# Redesigning a nanobody against a KTSC domain-containing protein, one mutant at a time

The target is a KTSC domain-containing protein from an unclassified member of the Acidobacteriota.

Target sequence: MNLPIQYEGFVISGASRVYNFVVPDIHQGIRQFSVNIPSESFRSTHLKFQDGPAISYERVKQELTGELPAHAQLQIGDQDIAEYLERHYPRKHR

Starting nanobody, numbered sequentially along the chain: DVQLVESGGGLVQPGGSLRLSCAASESISSVKFMAWYRQGPGEQRELVAVIALNGDAGYADSVKGRFTISRDNAKNMVYLLMSNLRPEDTAVYYCNRYNGEPWGQGTQVTVSS

A model of the two together, with the target as the first chain:
């Protein structure tokens, strides 16, 4: 069964934006996830602030695809950004 | 306690459609996850669908592609649109908060030729 993911907003924590989500959990009622994106990533890549919730949602969804998600605190790195941009803003030929 | 009144069940032929409704006695606009469950004869109650405040939804594999959960927070309503119904969908259907109590009386859905 796929689970819905409810976005709860973000906070700025130090040099990062932290995007918060909750998911249904049979044992705890809800389960919380936090996705950390370094603020520099929005300056040094083509990732826009408005992409923050979407790339973070995809990261939580990826974690939930594993049989037993290992981490409630997740990170967005350069590879995650590259893959997101390729899917959502593919380069035109030439 | 929140009271939940399910309605819209009935007898339908295989391949048919039904739309279930759930009226809540209190506001659901702050309830993060609302759900539909069902219980067949001699079976345990099972989760069918879950919907978040933002409309994101999840479904049991047995109903994915055939059922659609929705919610209208302003009206305190939750819905289940059931399409392409099969005899194995026969059950009493209940709505609730995800992992919530108490339960309403449910609404009977019977799929039979």
């Amino acid at each position: 069964m796929n689970l819905p993911i409810q976005y709860e907003g973000f906070v700025i924590s130090g040099a990062s934006r932290v995007y918060n989500f909750v998911v249904p959990d049979i044992h705890q009622g809800i389960r919380q996830f936090s996705v950390n994106i370094p603020s520099e990533s929005f300056r040094s890549t083509h990732l826009k602030f408005q992409d923050g919730p979407a790339i973070s949602y995809e990261r939580v969804k990826q974690e939930l695809t594993g049989e037993l998600p290992a981490h409630a605190q997740l990170q967005i790195g350069d590879q995650d950004i590259a893959e997101y941009l390729e899917r959502h803003y593919p380069r035109k030929h030439r | 306690d929140v009271q939940l009144v399910e309605s819209g069940g009935g007898l339908v032929q295989p391949g048919g459609s039904l739309r279930l409704s759930c009226a809540a006695s209190e506001s659901i606009s702050s309830v993060k996850f609302m759900a539909w469950y069902r219980q067949g004869p001699g079976e345990q109650r099972e989760l069918v669908a879950v919907i978040a405040l933002n409309g994101d939804a999840g479904y049991a594999d047995s109903v994915k592609g055939r059922f659609t959960i929705s919610r209208d927070n302003a009206k305190n309503m939750v819905y289940l649109l059931m399409s392409n119904l099969r005899p194995e969908d026969t059950a009493v259907y209940y709505c609730n908060r995800y992992n919530g109590e108490p339960w309403g009386q449910g609404t009977q859905v019977t799929v039979s030729s």

Nobody has measured binding here; the structures and the effects described are all computed predictions.

1. The first mutant carries two substitutions, F33D in CDR1 and D56E in CDR2. In the starting design, F33 is buried against the target's P4, Q6, V22, V23, P24 and I30, a largely greasy patch. D56 sits against the target's P4 and hydrogen-bonds to the backbone of I5 and to Y57. The double mutant's engagement with the target likely fades, and by a wide margin, so the starting design stays the current lead. The model finds no placement it trusts, which leaves no new contacts to read. A probable reason is that D33 would put a negative charge where the target offers mostly hydrophobic surface, though the share owed to D56E can't be separated out.

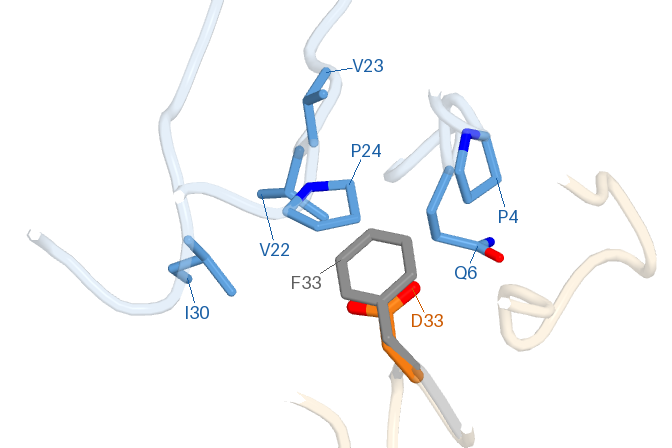
F33D laid onto the earlier design's pose, with the old side chain in gray, the new one in orange and the target's P4, Q6, V22, V23, P24 and I30 in blue. Here and below, any dashes link polar atoms that lie close in one sampled model; a bond that most other predictions lack is treated as absent in the text.

2. The next mutant has one substitution, G58Y in CDR2. G58 has no side chain and only grazes the target's M1, N2 and P4. G58Y in the binder is expected to lower affinity for the target, and severely; the starting design remains the current lead. Again the model offers no reliable pose. Since this is a single substitution, the predicted loss belongs to it alone. The likely problem is bulk: a large aromatic ring arrives where the binder backbone already runs close to the target.

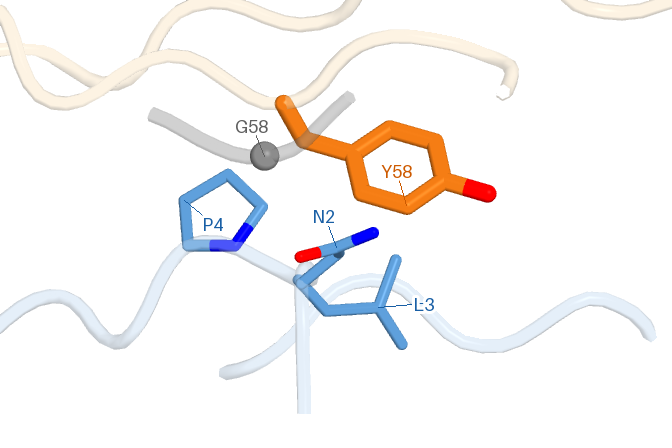
G58Y beside the target's N2, L3 and P4.

3. This mutant pairs N54D in CDR2 with N99Q in CDR3. N54 hydrogen-bonds through its side chain to the backbone of the target's I5, while its own backbone bonds to Q6 and its side chain rests on Q6. N99 hydrogen-bonds to the backbone of the target's D25 and I26. In silico, N54D and N99Q together should raise affinity for the target, a plain gain, and the pair is carried forward as the current lead. D54 keeps its backbone bond to Q6 and its packing there but gives up the bond to I5. Q99 keeps the bond to I26, adds packing against it and loses the one to D25. On balance the hydrogen bonds are fewer, so the contacts don't explain the improvement, and neither substitution can claim it.

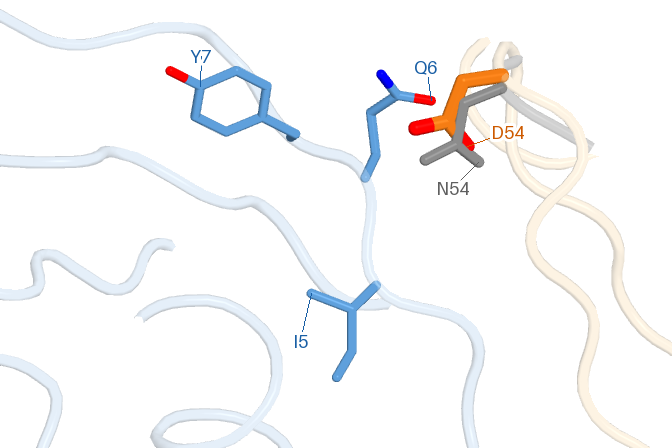
N54D beside the target's I5, Q6 and Y7.

4. Here the substitution is Y59M, in CDR2. Y59 meets the target through its backbone, which hydrogen-bonds to N2 in the target's N-terminal loop. Incorporating Y59M will, by prediction, not alter affinity noticeably, and the current lead keeps its place. M59 loses the backbone bond and merely skims the target's M1 and N2. That the prediction holds level anyway suggests this edge of the interface contributes little.

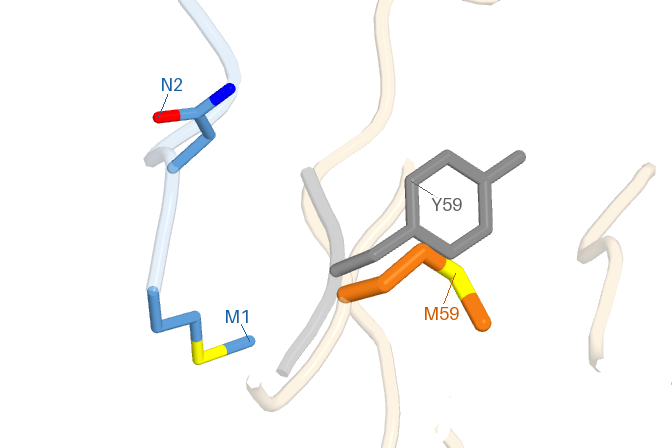
Y59M beside the target's M1 and N2.

5. The same position now takes Y59F, which removes the tyrosine's hydroxyl and keeps its ring. As before, Y59 in the current lead touches the target only through its backbone bond to N2. Relative to the current lead, predicted binding for Y59F persists essentially unchanged, so the substitution is not carried forward. F59 keeps the backbone bond to the target's N2. The hydroxyl had no listed contact with the target, so its loss would be expected to cost little.

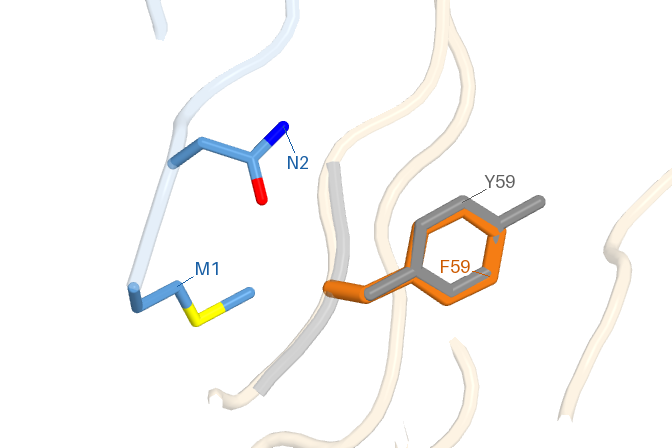
Y59F beside the target's M1 and N2.

6. This mutant tests A52W in CDR2. A52 is a small residue resting against the target's Q6, on a strand at the heart of the site. A52W, applied to this binder, yields what is predicted to be a much looser binder of the target, and the current lead stands. No dependable pose comes back, so what W52 would touch is unknown. The probable reason is size: alanine fits closely against the strand, and tryptophan is far larger.

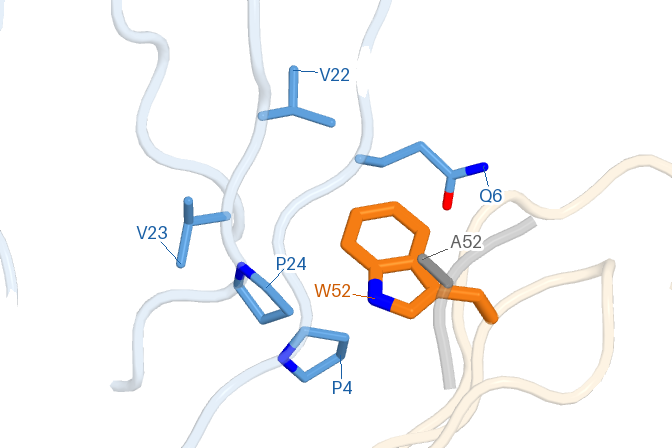
A52W beside the target's P4, Q6, V22, V23 and P24.

7. Two substitutions come together, Y59R in CDR2 and Y98P in CDR3. Y59 offers its backbone bond to the target's N2. Y98 does more: it packs on the target's P24 and D25 and hydrogen-bonds through its side chain to the backbone of I26. The engagement of the Y59R and Y98P variant with the target likely fades, again by a large step, and the current lead is kept. This time there is a pose to read. R59 only brushes the target's M1 and N2, and P98 shifts to G29. The binder's P50 is not yet in play; V50 gains packing on P24, and Q99 gains packing on H27 and G29, while D56 no longer packs on Y57. Proline has neither an aromatic ring nor a side-chain hydrogen-bonding group, which probably explains the lost contacts at 98, but the two substitutions were not tested apart.

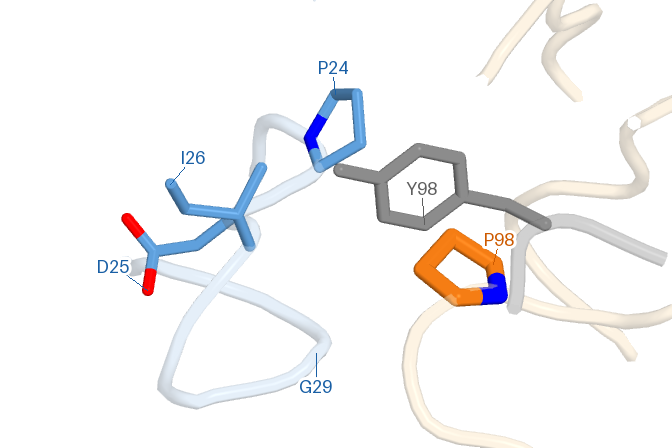
Y98P beside the target's P24, D25, I26 and G29.

8. Another pair follows: K32R in CDR1 and Y98L in CDR3. K32 forms a salt bridge with the target's E8, and Y98 has the contacts with P24, D25 and I26 just described. The combination of K32R and Y98L is expected to lower affinity for the target, once more by a lot, and the current lead doesn't change. R32 keeps the salt bridge and adds packing on the target's V22. L98 keeps only P24. Elsewhere, D54 loses its packing on Q6, D56 its packing on Y57, and Q99 its bond to the backbone of I26. Leucine is greasy but can't hydrogen-bond through its side chain, so Y98L is the likelier source of the trouble, without being proven so.

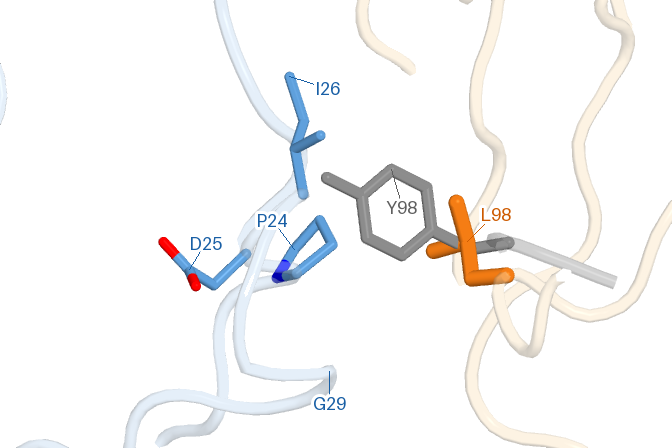
Y98L beside the target's P24, D25, I26 and G29.

9. This mutant combines F33V in CDR1 with Q99M in CDR3. F33 fills the patch formed by the target's P4, Q6, V22, V23, P24 and I30, and Q99 bonds to the backbone of I26 and packs on it. In silico, F33V with Q99M should lower affinity for the target drastically, leaving the current lead in place. There is no trustworthy pose. Valine is hydrophobic too, but it is smaller and has no ring, so it would probably fill less of the patch; methionine, meanwhile, lacks glutamine's hydrogen-bonding group. Either change, or both, could be responsible.

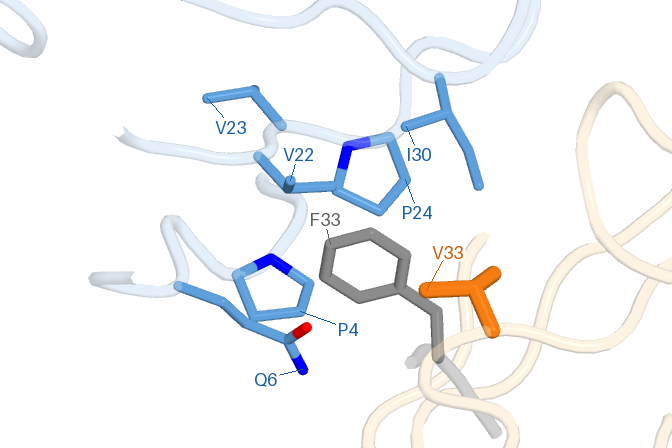
F33V beside the target's P4, Q6, V22, V23, P24 and I30.

10. F33W in CDR1 is now joined by D56E in CDR2. F33 has its usual hydrophobic contacts, and D56 packs on the target's P4 and Y57, bonding to Y57 and to the backbone of I5. Incorporating F33W and D56E will, the model predicts, reduce affinity greatly, and the current lead survives. No pose is credible enough to interpret. Tryptophan keeps the aromatic character but is bulkier than phenylalanine, and glutamate keeps the charge but is longer than aspartate, so a poor fit at either position is plausible.

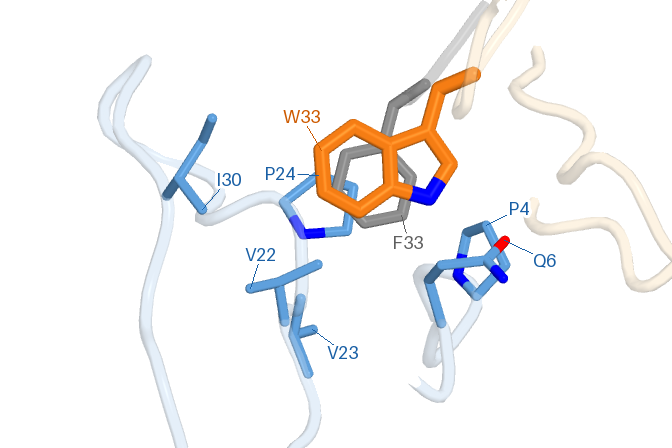
F33W, from the mutant that also carries D56E, beside the target's P4, Q6, V22, V23, P24 and I30.

11. F33W appears again, this time with G58W in CDR2. F33 covers the same hydrophobic patch, and G58 lies lightly against the target's M1, N2 and P4. Relative to the current lead, predicted binding for this pair deteriorates sharply, and neither substitution is kept. The model gives no pose worth reading. Both changes add bulk at close quarters, which is the likely difficulty, but this mutant can't say which one matters more.

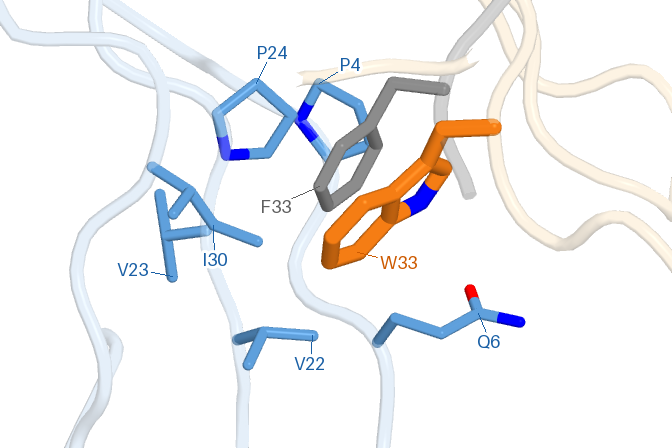
F33W, from the mutant that also carries G58W, beside the target's P4, Q6, V22, V23, P24 and I30.

12. This mutant has a single substitution, V50P, at the start of CDR2. V50 packs on the target's M1 and P4. V50P, applied to this binder, yields a predicted tighter binder of the target, a plain gain, and it becomes part of the current lead. P50 still packs on P4 but lets go of M1. Elsewhere, the binder's D61 gains a side-chain hydrogen bond to the backbone of M1. That new bond may account for some of the improvement, though how a change at 50 brings it about isn't clear from the contacts.

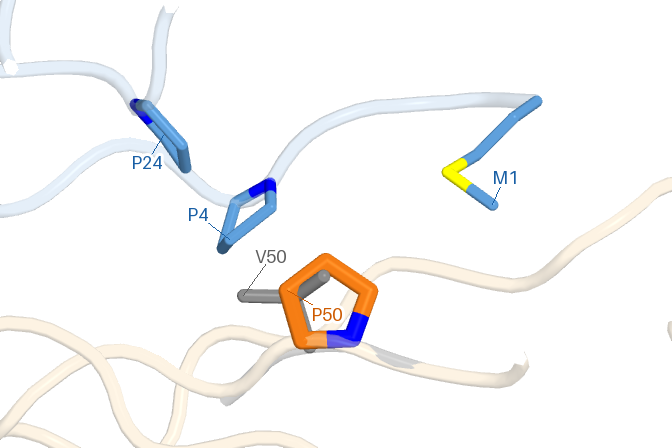
V50P beside the target's M1, P4 and P24.

13. D56S in CDR2 is tested alone. D56 packs on the target's P4 and Y57, and its side chain hydrogen-bonds to Y57 and to the backbone of I5. The D56S variant's engagement with the target likely fades, a clear loss though not among the most severe, so the current lead holds. S56 keeps its packing on P4 and its bond to I5 but loses Y57 altogether. Serine is smaller than aspartate and uncharged, so the lost contact with Y57 is the probable cost.

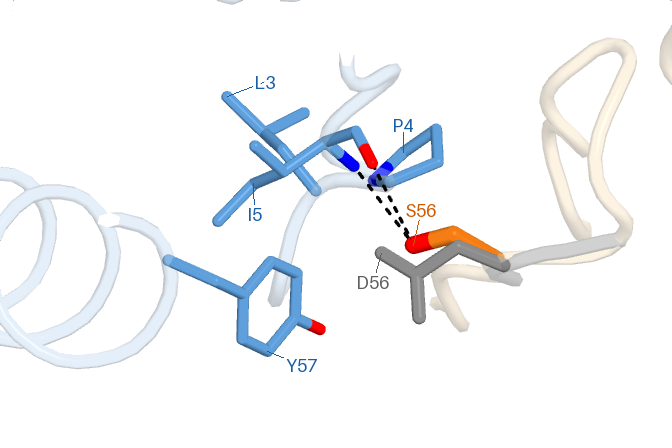
D56S beside the target's L3, P4, I5 and Y57.

14. Position 52 comes up again with A52H in CDR2. A52 still rests against the target's Q6. A52H in the binder is expected to lower affinity for the target by a large amount, and the current lead is unchanged. No reliable pose is returned. Histidine is polar and smaller than tryptophan, yet it too is much larger than alanine, so crowding is again the likeliest explanation.

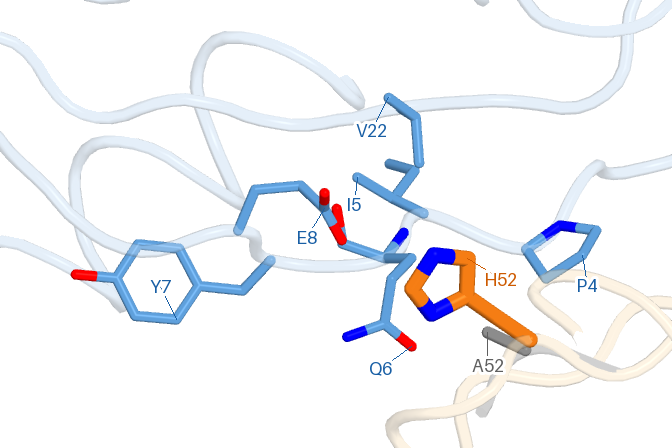
A52H laid onto the earlier design's pose, beside the target's P4, I5, Q6, Y7, E8 and V22.

15. The substitution here is G58K in CDR2. G58 makes only light contact with the target's N2, L3 and P4. In silico, G58K should lower affinity for the target considerably, and the current lead stays put. Unusually, the new residue makes more contacts than the old: K58 packs on N2, L3 and P4 and hydrogen-bonds to Y57. The price shows up nearby, where F33 loses its packing on I30, and A57 and Y59 both lose their backbone bonds to N2. The long side chain probably disturbs its neighbors more than its own contacts repay.

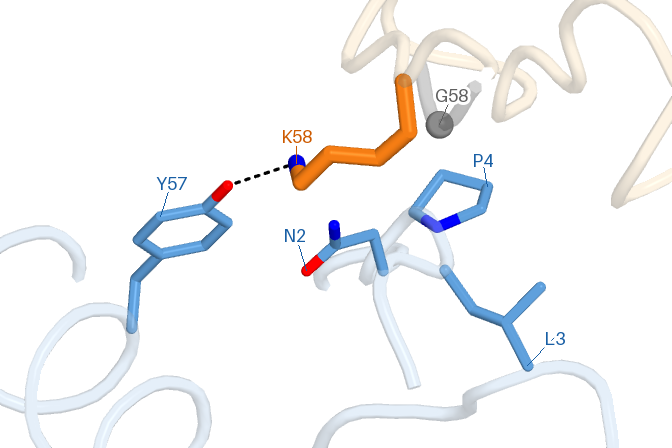
G58K beside the target's N2, L3, P4 and Y57.

16. The mutant here joins two neighboring CDR2 substitutions, A52I and L53R. A52 packs on the target's Q6, and L53 bonds to Q6 through its backbone. Incorporating A52I and L53R will, by prediction, reduce affinity heavily, so the current lead is retained. No confident placement emerges. Isoleucine is bulkier than alanine, and arginine brings length and charge; either could disrupt the fit, and the pair doesn't reveal which does.

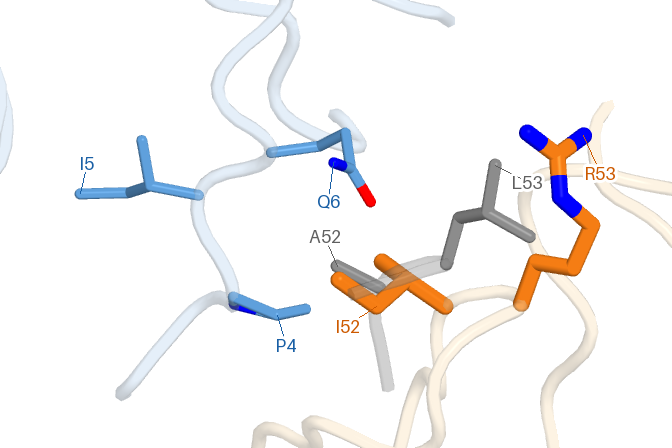
A52I and L53R beside the target's P4, I5 and Q6.

The best design overall is therefore the starting nanobody with N54D, N99Q and V50P, predicted to bind far better than the start.

Final nanobody: DVQLVESGGGLVQPGGSLRLSCAASESISSVKFMAWYRQGPGEQRELVAPIALDGDAGYADSVKGRFTISRDNAKNMVYLLMSNLRPEDTAVYYCNRYQGEPWGQGTQVTVSS

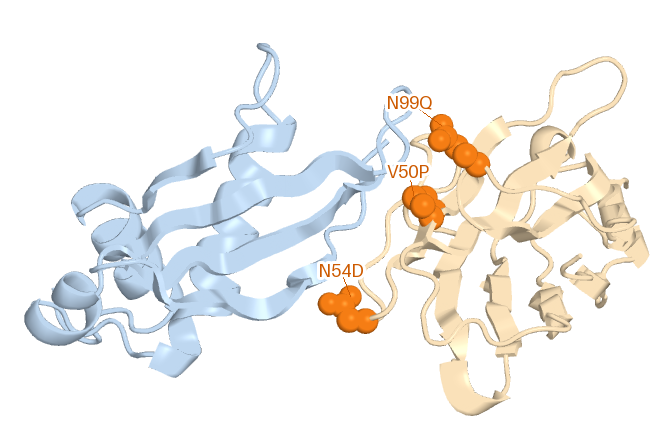
The whole final complex, with the target in pale blue, the binder in pale orange and the side chains that differ from the start as orange spheres.

What does this target want from a binder? The predictions favor a phenylalanine at 33, set against the hydrophobic patch of P4, V22, V23, P24 and I30; a charged, a smaller and a bulkier replacement all did badly, though always alongside another change. They favor a tyrosine at 98, whose ring packs on P24 and D25 while its side chain bonds to the backbone of I26, with the same caveat about partners. At 56, an aspartate that reaches Y57 looks valuable: serine alone was worse, while glutamate was tried only in company.

Small residues matter just as much. Position 58 is best left as glycine, since tyrosine and lysine each failed alone, and extra contacts did not rescue the lysine. Position 52 is best left as alanine, since tryptophan and histidine each failed alone. Proline at 50 is favored on its own evidence, whereas D54 and Q99 are supported only as a pair. A positive charge at 32 suits the target's E8, and arginine keeps that salt bridge, but its effect on predicted affinity was never isolated. Position 59 is the forgiving one, accepting methionine or phenylalanine with little predicted change.

Above all, avoid bulk where the binder's CDR2 lies close to the target, and avoid giving up the aromatic contacts at 33 and 98.